# Worked Problems: A Nanobody on the DhaM Surface

## The surface and the starting design

The patch of target covered here has a greasy floor and a charged rim. Strand residues, mostly isoleucine and leucine, lie between helices that carry several glutamates and a lysine, with a loop and the chain's end at one side. The target is DhaM, the phosphoryl donor subunit of dihydroxyacetone kinase, from Enterococcus; the chain shown may be one domain of it. The binder is a nanobody, which reaches the target through three loops, CDR1, CDR2 and CDR3.

Target sequence: MNGILLVSHSKKITDGLKEMIEEMIGTDSKASIYSLGGMEDGRLGTSATKILDGIQECKDFRNIFIFCDIGSAVLSAEVAIEMASEELLKKIMLIDAPLVEGAFTVSVQASVMNSKEDILKDILSYY

Starting binder sequence: QVQLVESGGGLVQAGGSLRLSCAASGRTSDIASMGWFRQAQGKEREFVATINWSVGITYYTNSVKGRFTISRDDATNTVYLQMNSLKPEDTAIYYCAADNIPRLFRPTRVSVYDYWGQGTQVTVSS

Predicted complex (target, then binder):
Amino acid sequence: MNGILLVSHSKKITDGLKEMIEEMIGTDSKASIYSLGGMEDGRLGTSATKILDGIQECKDFRNIFIFCDIGSAVLSAEVAIEMASEELLKKIMLIDAPLVEGAFTVSVQASVMNSKEDILKDILSYY
Amino acid sequence: QVQLVESGGGLVQAGGSLRLSCAASGRTSDIASMGWFRQAQGKEREFVATINWSVGITYYTNSVKGRFTISRDDATNTVYLQMNSLKPEDTAIYYCAADNIPRLFRPTRVSVYDYWGQGTQVTVSS
């Protein structure tokens, strides 16, 4: 299993992106998509606690890929990553790519692949 | 908690080569990536190259692609920058930097990096 963590100031953005990705990657997917945009109560903003909770839900996964929409969302994700255990840090990769295009590209590969290197081959060719 | 020391700078003629080294010490298990920045006199510090520690993926600014190669030595926690076909425009102080967040791509902003070396001067004469 691979975790795809979507971070934005807007819960609606990450909910919509999750829906789009899940429609495309099918039922035999190795990728689990997490909508982590917005505050815990759904207001605009980012929550490092919400992001860390998402990371911890993926504790038994092979890889955890995190995507953010803009700079302040990146800062919240970085705080969450710094709070994660050493074991989880080995699985995490913060992907500094456009949220929609990056998450879609990686999710397609993560839906069928296990190794970090194989999953990242396609996105490496674009950036 | 991480200390970075650069070496290998100097004076070289255009078309020449230099190899920079950056040795990391202290809590090096926290390092997720290392890279090189440079600052020419009167200019802002700019990105040159990075290497991701876990997957070995490298990224370069366009003006150095094909001429500069970043590499690492896990055993010594050392990063190298091999600079070939040097141009007067490459003249700058070169800084080593380290980031403890495991990230891919575009770690090109100075603010991303928590740890910095003192810098080493590279001067390319025409």

Residues are numbered sequentially along each chain, not by an antibody scheme. Structures and binding outcomes alike come from a prediction model: they are reasonable guesses, not measurements.

In the starting model, CDR3 does most of the work. Binder Leu104 sits among target Met93, Ile95, Leu120 and Leu124, and its backbone hydrogen-bonds with Leu94 and Asp96. Pro102 makes another backbone hydrogen bond with Leu94. Arg103 forms a salt bridge with Glu78, while Phe105 covers Ile95, Ile123, Leu124 and Tyr127. From CDR2, Val55 and Ile57 touch the helices. Binder Asp114 lies close to target Glu82, an acid near an acid.

## D30I

Problem: Asp30 is in CDR1. I'd be thankful to know whether the D30I mutant loses or gains affinity relative to the best design so far, which is the starting design.

Solution: It is predicted to gain affinity, so the substitution is carried forward. Asp30 has no steady contact with the target, whereas Ile30 rests against target Glu86. A likely reason is charge: isoleucine removes an acid from the neighborhood of a glutamate.

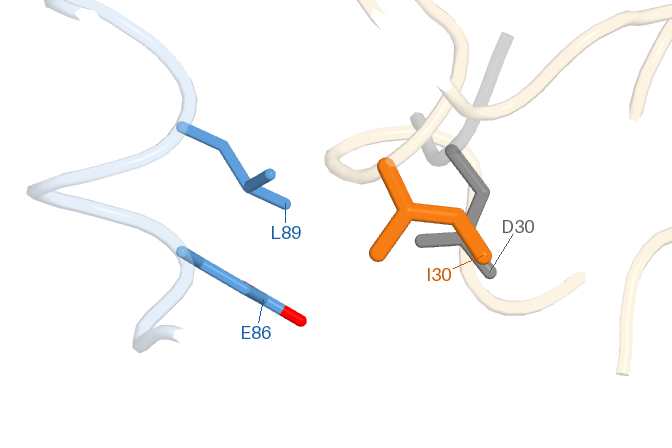
D30I, with the old side chain gray, the new one orange, and target Glu86 and Leu89 blue. Here and below, any dashes link polar atoms that lie close in one sampled model; the discussion ignores those that don't recur across predictions.

## I30V/F105Y

Problem: One substitution trims the new CDR1 isoleucine; the other adds a hydroxyl to a CDR3 aromatic ring. Does I30V/F105Y weaken or strengthen binding to the target?

Solution: It weakens binding, by prediction, and the best design so far stands. Val30 still touches Glu86. Phe105 had covered Ile95, Asp96, Ile123, Leu124 and Tyr127, but Tyr105 keeps only Asp96. The added polarity may suit this largely greasy spot poorly, though the pair does not separate the two effects.

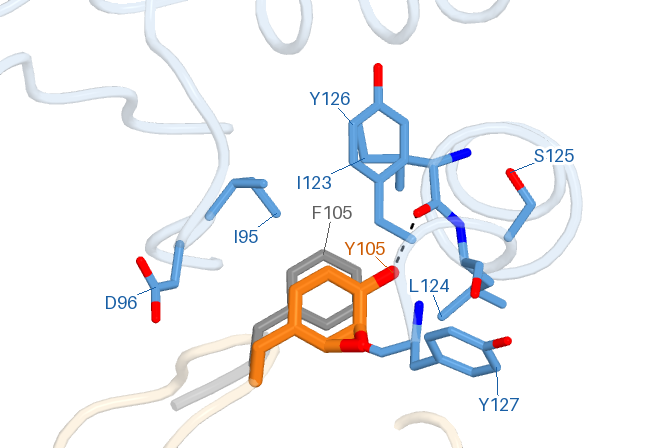
F105Y, with target Ile95, Asp96, Ile123, Leu124, Ser125, Tyr126 and Tyr127.

## R27K/S29V

Problem: Both substitutions are in CDR1. I'm deciding whether to order the R27K/S29V mutant. Does it bind better or worse than the best design so far?

Solution: Worse; binding is predicted to drop, and neither substitution is kept. Arg27 had a salt bridge and Ser29 a hydrogen bond, both to target Glu86, and Lys27 and Val29 make no steady contact. Phe105 gains a touch on Ala97. Losing two polar links to one glutamate probably matters more, but the shares of the two substitutions are unknown.

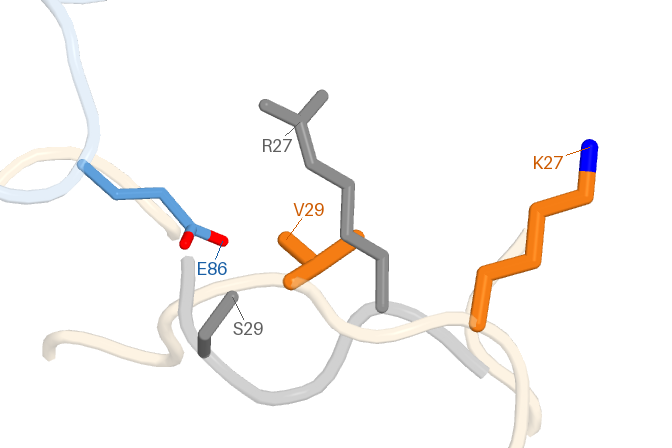
R27K and S29V, with target Glu86.

## I30D/P102F

Problem: The first substitution restores the original CDR1 aspartate; the second puts a large ring at a CDR3 proline. Does the I30D/P102F mutant lose or gain affinity against the best design so far?

Solution: It is predicted to lose affinity, by a large margin, and is set aside. Ile30 had touched Glu86, and Pro102 had touched Ile92 while hydrogen-bonding with Leu94 through its backbone. The model cannot place the mutant reliably, so its contacts cannot explain the fall. The returning acid and the added bulk are both suspects.

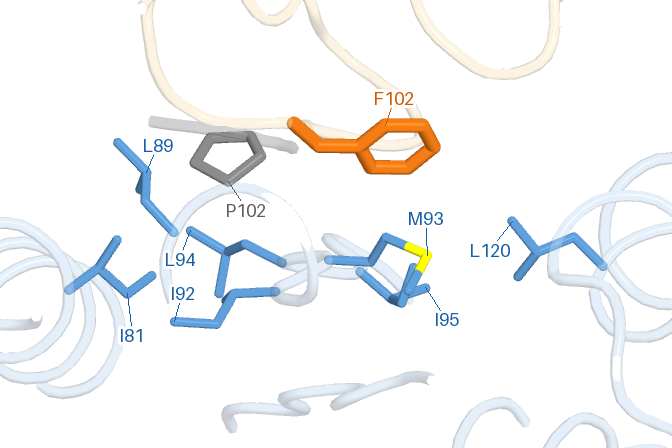
P102F, with target Ile81, Leu89, Ile92, Met93, Leu94, Ile95 and Leu120.

## P102Q/F105G

Problem: In CDR3, a proline becomes a polar glutamine and a phenylalanine shrinks to glycine. Does P102Q/F105G weaken or strengthen binding?

Solution: Neither; predicted binding holds steady, and the best design so far is unchanged. Gln102 keeps the backbone hydrogen bond with Leu94, and its side chain adds hydrogen bonds to Lys116 and to the backbone of Leu89, Lys90 and Ile92. Gly105 gives up nearly all of the phenylalanine's contacts, leaving slight ones with Asp96 and Tyr127. The new polar links may offset that loss.

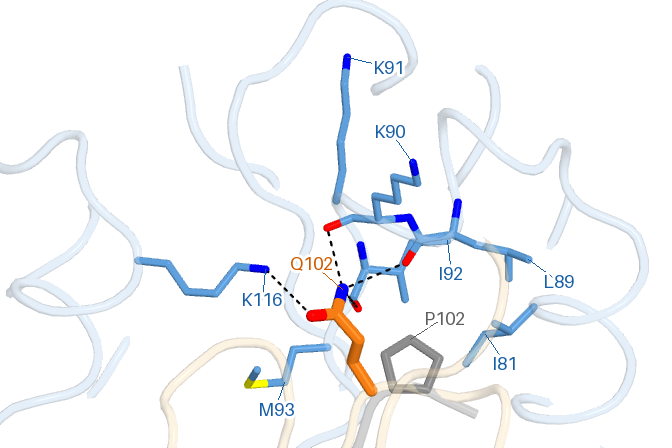
P102Q, with target Ile81, Leu89, Lys90, Lys91, Ile92, Met93 and Lys116.

## G56S/F105G

Problem: The same CDR3 glycine now comes with a serine in CDR2. Would the G56S/F105G mutant bind better or worse than the best design so far?

Solution: Better; binding is predicted to improve, and both substitutions are carried forward. Ser56 only grazes target Glu117, and Gly105 again loses most of what Phe105 touched. Leu104 gains Tyr127, and Pro102 gains Leu89. Perhaps the small glycine lets its neighbors settle closer, but the contacts do not fully explain the gain, and the pair cannot say which substitution earns it.

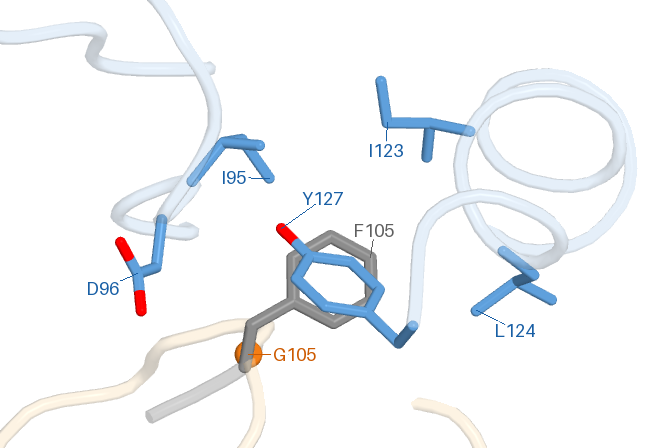
F105G, with target Ile95, Asp96, Ile123, Leu124 and Tyr127.

## S29A/R103K

Problem: Serine loses its hydroxyl in CDR1, and one basic residue replaces another in CDR3. I'd be glad to learn whether S29A/R103K loses or gains affinity relative to the best design so far.

Solution: It is predicted to lose affinity, and the best design so far stays. Lys103 keeps both the salt bridge with Glu78 and the contact with Leu94. Ala29 still touches Glu86 but no longer hydrogen-bonds to it, and Ile101 loses Leu94. The missing hydrogen bond is a plausible cause, though a cost from lysine cannot be excluded.

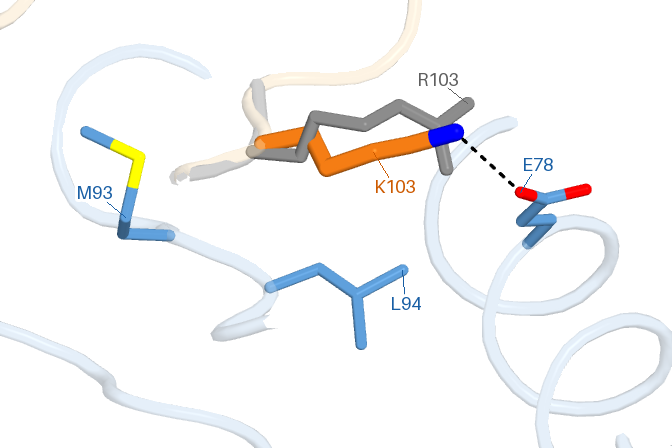
R103K, with target Glu78, Met93 and Leu94.

## G105S/R106G

Problem: Two CDR3 neighbors change, one gaining a hydroxymethyl group and the other losing its whole side chain. Does G105S/R106G weaken or strengthen binding to the target?

Solution: It weakens binding, the model predicts, and neither substitution is adopted. Ser105 gains a hydrogen bond to Asp96 and firmer contact with Asp96 and Tyr127. Gly106, however, loses the arginine's contact with Tyr127, while Ile101 loses Leu94 and Pro102 loses Leu89. The missing arginine side chain probably costs more than the serine brings, but the two are not tested apart.

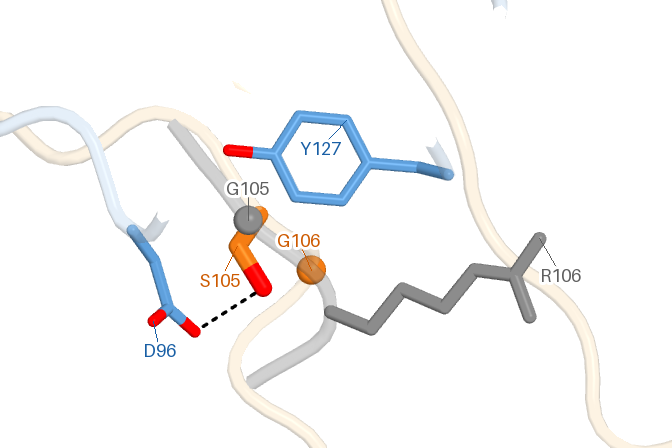
G105S and R106G, with target Asp96 and Tyr127.

## Y59Q/L104P

Problem: A CDR2 tyrosine becomes glutamine, and the leucine at the heart of CDR3 becomes proline. Should I expect the Y59Q/L104P mutant to bind better or worse than the best design so far?

Solution: Far worse; a large drop is predicted, and the mutant is dropped. Tyr59 had only light contact with Leu124 and Tyr127, and Gln59 has none that lasts. Leu104 had touched Met93, Ile95, Leu120, Leu124 and Tyr127; Pro104 loses both leucines and both backbone hydrogen bonds, with Leu94 and Asp96. Val55 and Pro102 also lose contacts, though Pro102 gains Met93. Proline's poorer backbone hydrogen bonding is a likely part of the cause.

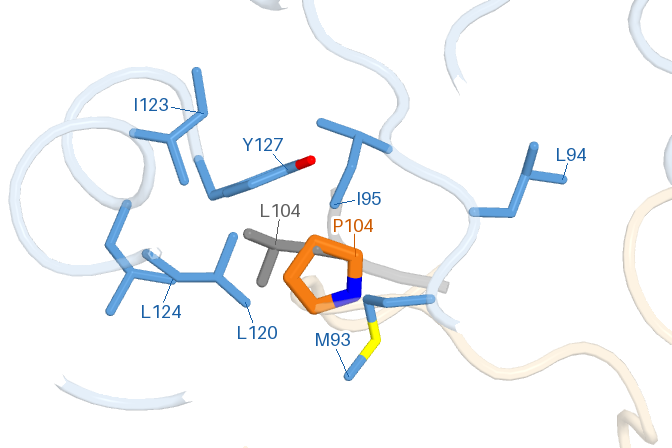
L104P, with target Met93, Leu94, Ile95, Leu120, Ile123, Leu124 and Tyr127.

## V55P

Problem: A single substitution in CDR2 swaps valine for proline. Does the V55P mutant lose or gain affinity relative to the best design so far?

Solution: Neither gain nor loss is predicted, so valine stays. Val55 had touched Lys116 and Glu117, while Pro55 touches Leu120 instead. Next to it, binder Ser54 picks up a hydrogen bond to Lys116. One modest set of contacts seems to replace another.

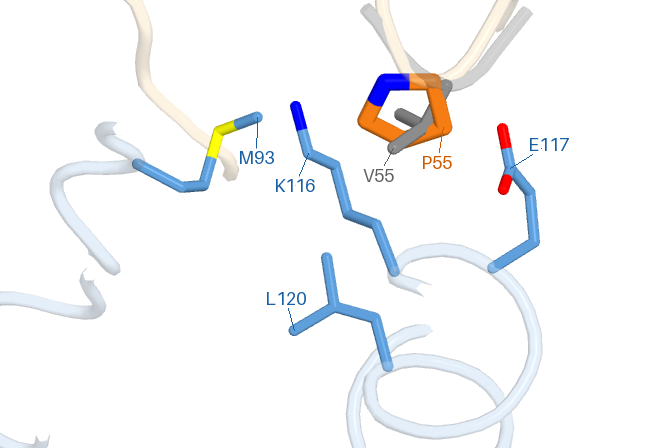
V55P, with target Met93, Lys116, Glu117 and Leu120.

## R103I

Problem: The CDR3 arginine becomes a greasy, uncharged isoleucine, with nothing else altered. Does R103I weaken or strengthen binding?

Solution: It weakens predicted binding greatly, and arginine is retained. Ile103 still touches Leu94 but cannot form the salt bridge with Glu78. Ile101 also loses Glu78 and Leu94, and Pro102 loses Leu89. Because this substitution stands alone, the fall belongs to it, and the lost charge pairing is the likeliest reason.

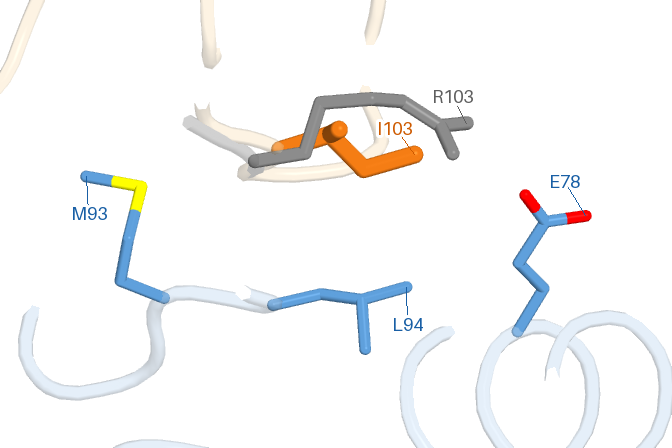
R103I, with target Glu78, Met93 and Leu94.

## I57R/P107V

Problem: CDR2 trades isoleucine for a long basic side chain, while CDR3 trades proline for valine. Is the I57R/P107V mutant better or worse at binding than the best design so far?

Solution: Better; predicted binding improves, and both substitutions are carried forward. Ile57 had touched only Leu124, whereas the side chain of Arg57 hydrogen-bonds to the backbone of Leu124 and Tyr127. Residue 107 has no steady contact before or after. Elsewhere, Ile30 gains Leu89 and Ser54 gains a backbone hydrogen bond to Lys116, while Val55 loses Lys116 and Glu117 and Pro102 loses Ile81. Arginine's new hydrogen bonds are the likelier source of the gain, but valine's part is untested.

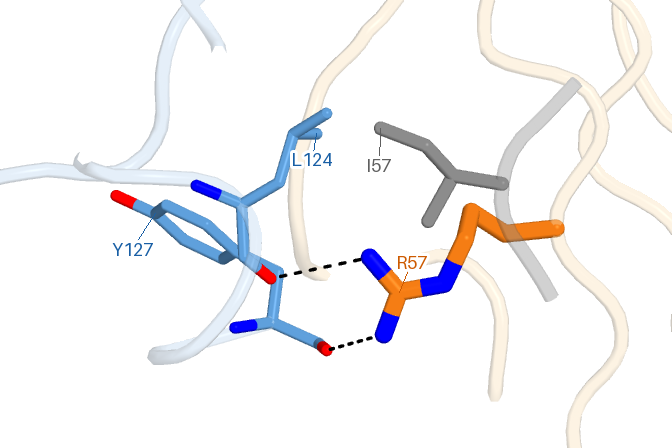
I57R, with target Leu124 and Tyr127.

## N100K/D114S

Problem: Both CDR3 substitutions make the binder less negative near an acidic part of the target. Does N100K/D114S lose or gain affinity relative to the best design so far?

Solution: Neither; predicted affinity is about level, and the best design so far remains. Asn100 had grazed Glu82, and Lys100 forms a salt bridge with it. Ser114 removes the like charge that Asp114 held near Glu82. Ile30 loses Leu89. On charge alone one would expect a gain, so the contacts do not really explain the result.

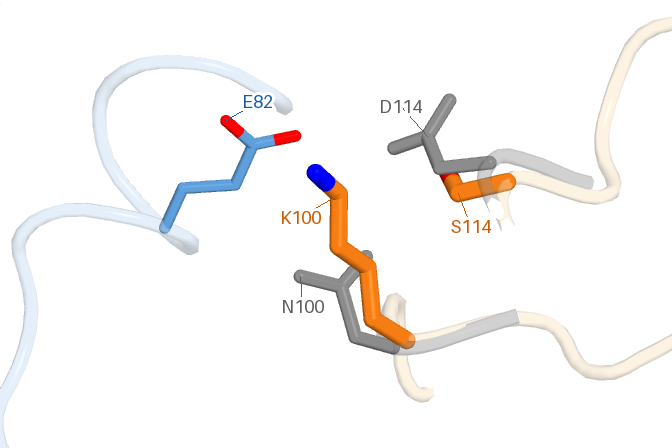
N100K and D114S, with target Glu82.

## S33A/V55L

Problem: CDR1 loses a hydroxyl, and the CDR2 valine grows into leucine. Does S33A/V55L weaken or strengthen binding to the target?

Solution: It weakens binding, with a large predicted loss, and is rejected. Ser33 had no steady target contact, and Val55 had touched Leu124. The mutant has no dependable modelled placement, so contacts cannot explain the loss. Leucine's extra bulk is one possibility; the effect of Ala33 is equally unresolved.

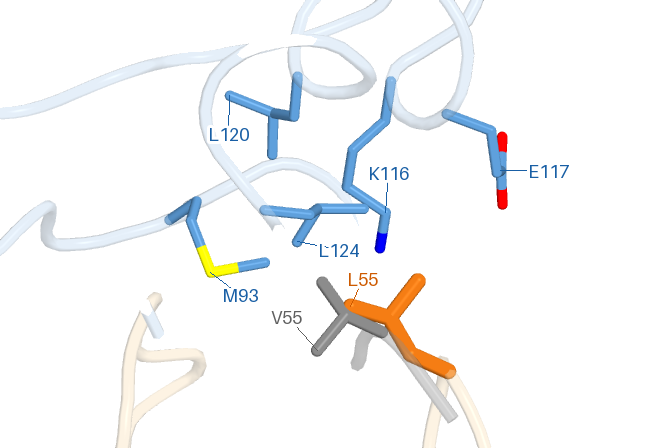
V55L, laid onto the earlier design's pose, with target Met93, Lys116, Glu117, Leu120 and Leu124.

## R103P/D114E

Problem: In CDR3, arginine becomes proline, and aspartate becomes the slightly longer glutamate. If I order R103P/D114E, should it bind better or worse than the best design so far?

Solution: Far worse, by prediction, and nothing is carried forward. Arg103 had its salt bridge with Glu78 and its contact with Leu94; Asp114 sat near Glu82. The mutant cannot be placed with confidence, so new contacts offer no guide. Proline cannot supply arginine's positive charge, which probably contributes, while Glu114 keeps the acid.

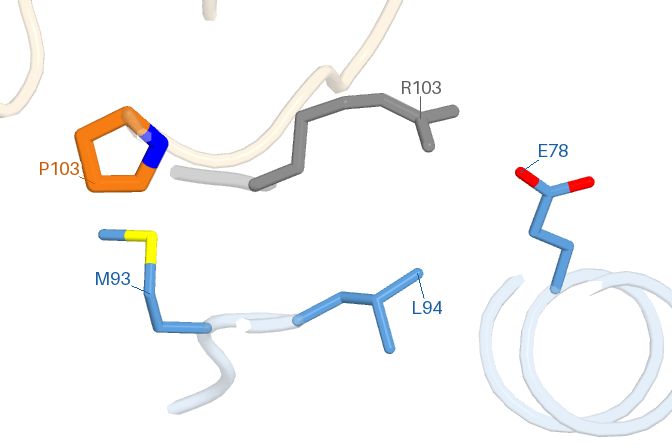
R103P, laid onto the earlier design's pose, with target Glu78, Met93 and Leu94.

## R27V/I30F

Problem: CDR1 gives up a positive charge and gains an aromatic ring. Does the R27V/I30F mutant lose or gain affinity relative to the best design so far?

Solution: Neither gain nor loss is predicted, and the best design so far is kept. Val27 loses the salt bridge with Glu86. Phe30 holds Glu86 and Leu89 and adds Lys90, and Arg106 gains a salt bridge with Glu78. These gains may balance the lost charge pairing.

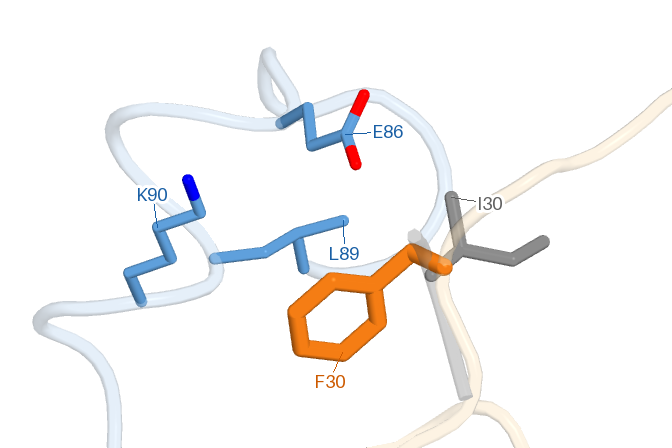
I30F, with target Glu86, Leu89 and Lys90.

## N100K

Problem: The lysine in CDR3 returns, this time with Asp114 left in place. Does N100K alone weaken or strengthen binding?

Solution: Neither; predicted binding is steady, and asparagine stays. Lys100 again forms a salt bridge with Glu82, where Asn100 only grazes it. The contact looks favorable, yet no gain follows, and the model gives no clear reason.

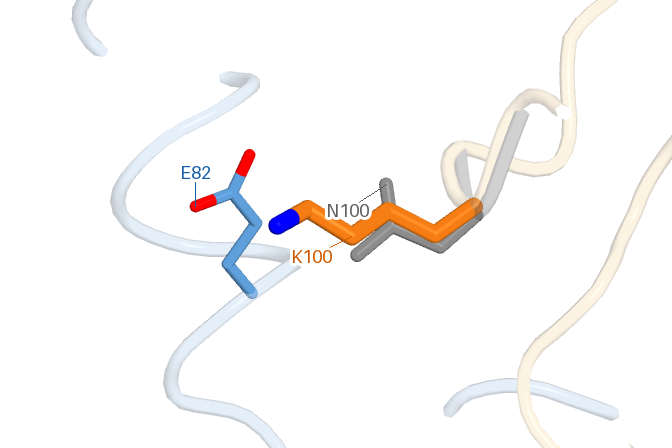
N100K, with target Glu82.

## The final design

The overall best is the I57R/P107V mutant, which carries D30I, G56S, F105G, I57R and P107V together. It is predicted to bind far better than the starting design, and its interface is modelled with confidence.

Final binder sequence: QVQLVESGGGLVQAGGSLRLSCAASGRTSIIASMGWFRQAQGKEREFVATINWSVSRTYYTNSVKGRFTISRDDATNTVYLQMNSLKPEDTAIYYCAADNIPRLGRVTRVSVYDYWGQGTQVTVSS

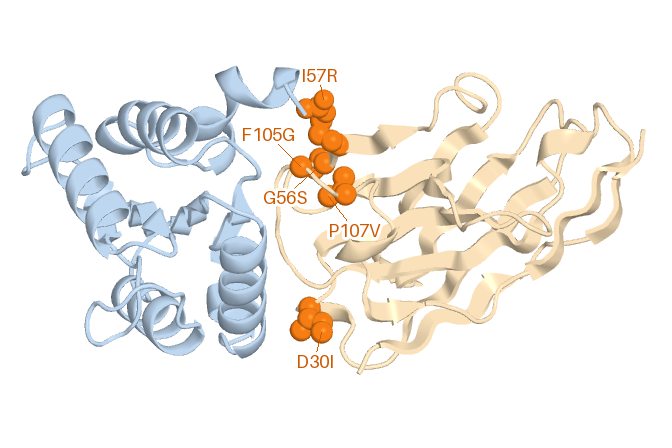
The whole final complex, target pale blue and binder pale orange, with side chains that differ from the start as orange spheres.

## What this target wants from a binder

The predictions favor a CDR3 that lies along the target's strand. Position 104 wants a greasy leucine over Met93, Ile95 and Leu124, with its backbone free to hydrogen-bond with Leu94 and Asp96; proline there accompanies a large loss. Position 103 wants arginine facing Glu78. Isoleucine alone is costly, and lysine keeps the salt bridge but appears only in a weaker pair.

At position 102, proline serves well. Glutamine is tolerated beside F105G, while phenylalanine appears only in a poor pair. Position 105 can be glycine, though its benefit is never separated from G56S; tyrosine and serine both occur in weaker pairs.

Near Glu86, the predictions favor an uncharged, greasy residue at position 30 over aspartate. Ser29 is worth keeping for its hydrogen bond, since both pairs that replace it do worse. Arg27 is less certain: its salt bridge looks useful, but valine is tolerated alongside I30F.

In CDR2, arginine at position 57 is favored for reaching the backbone of Leu124 and Tyr127, with credit shared with P107V. Valine or proline suits position 55, and leucine is a risk seen only in combination. Finally, an added salt bridge is no guarantee: lysine at position 100 pairs with Glu82 and changes nothing in the prediction.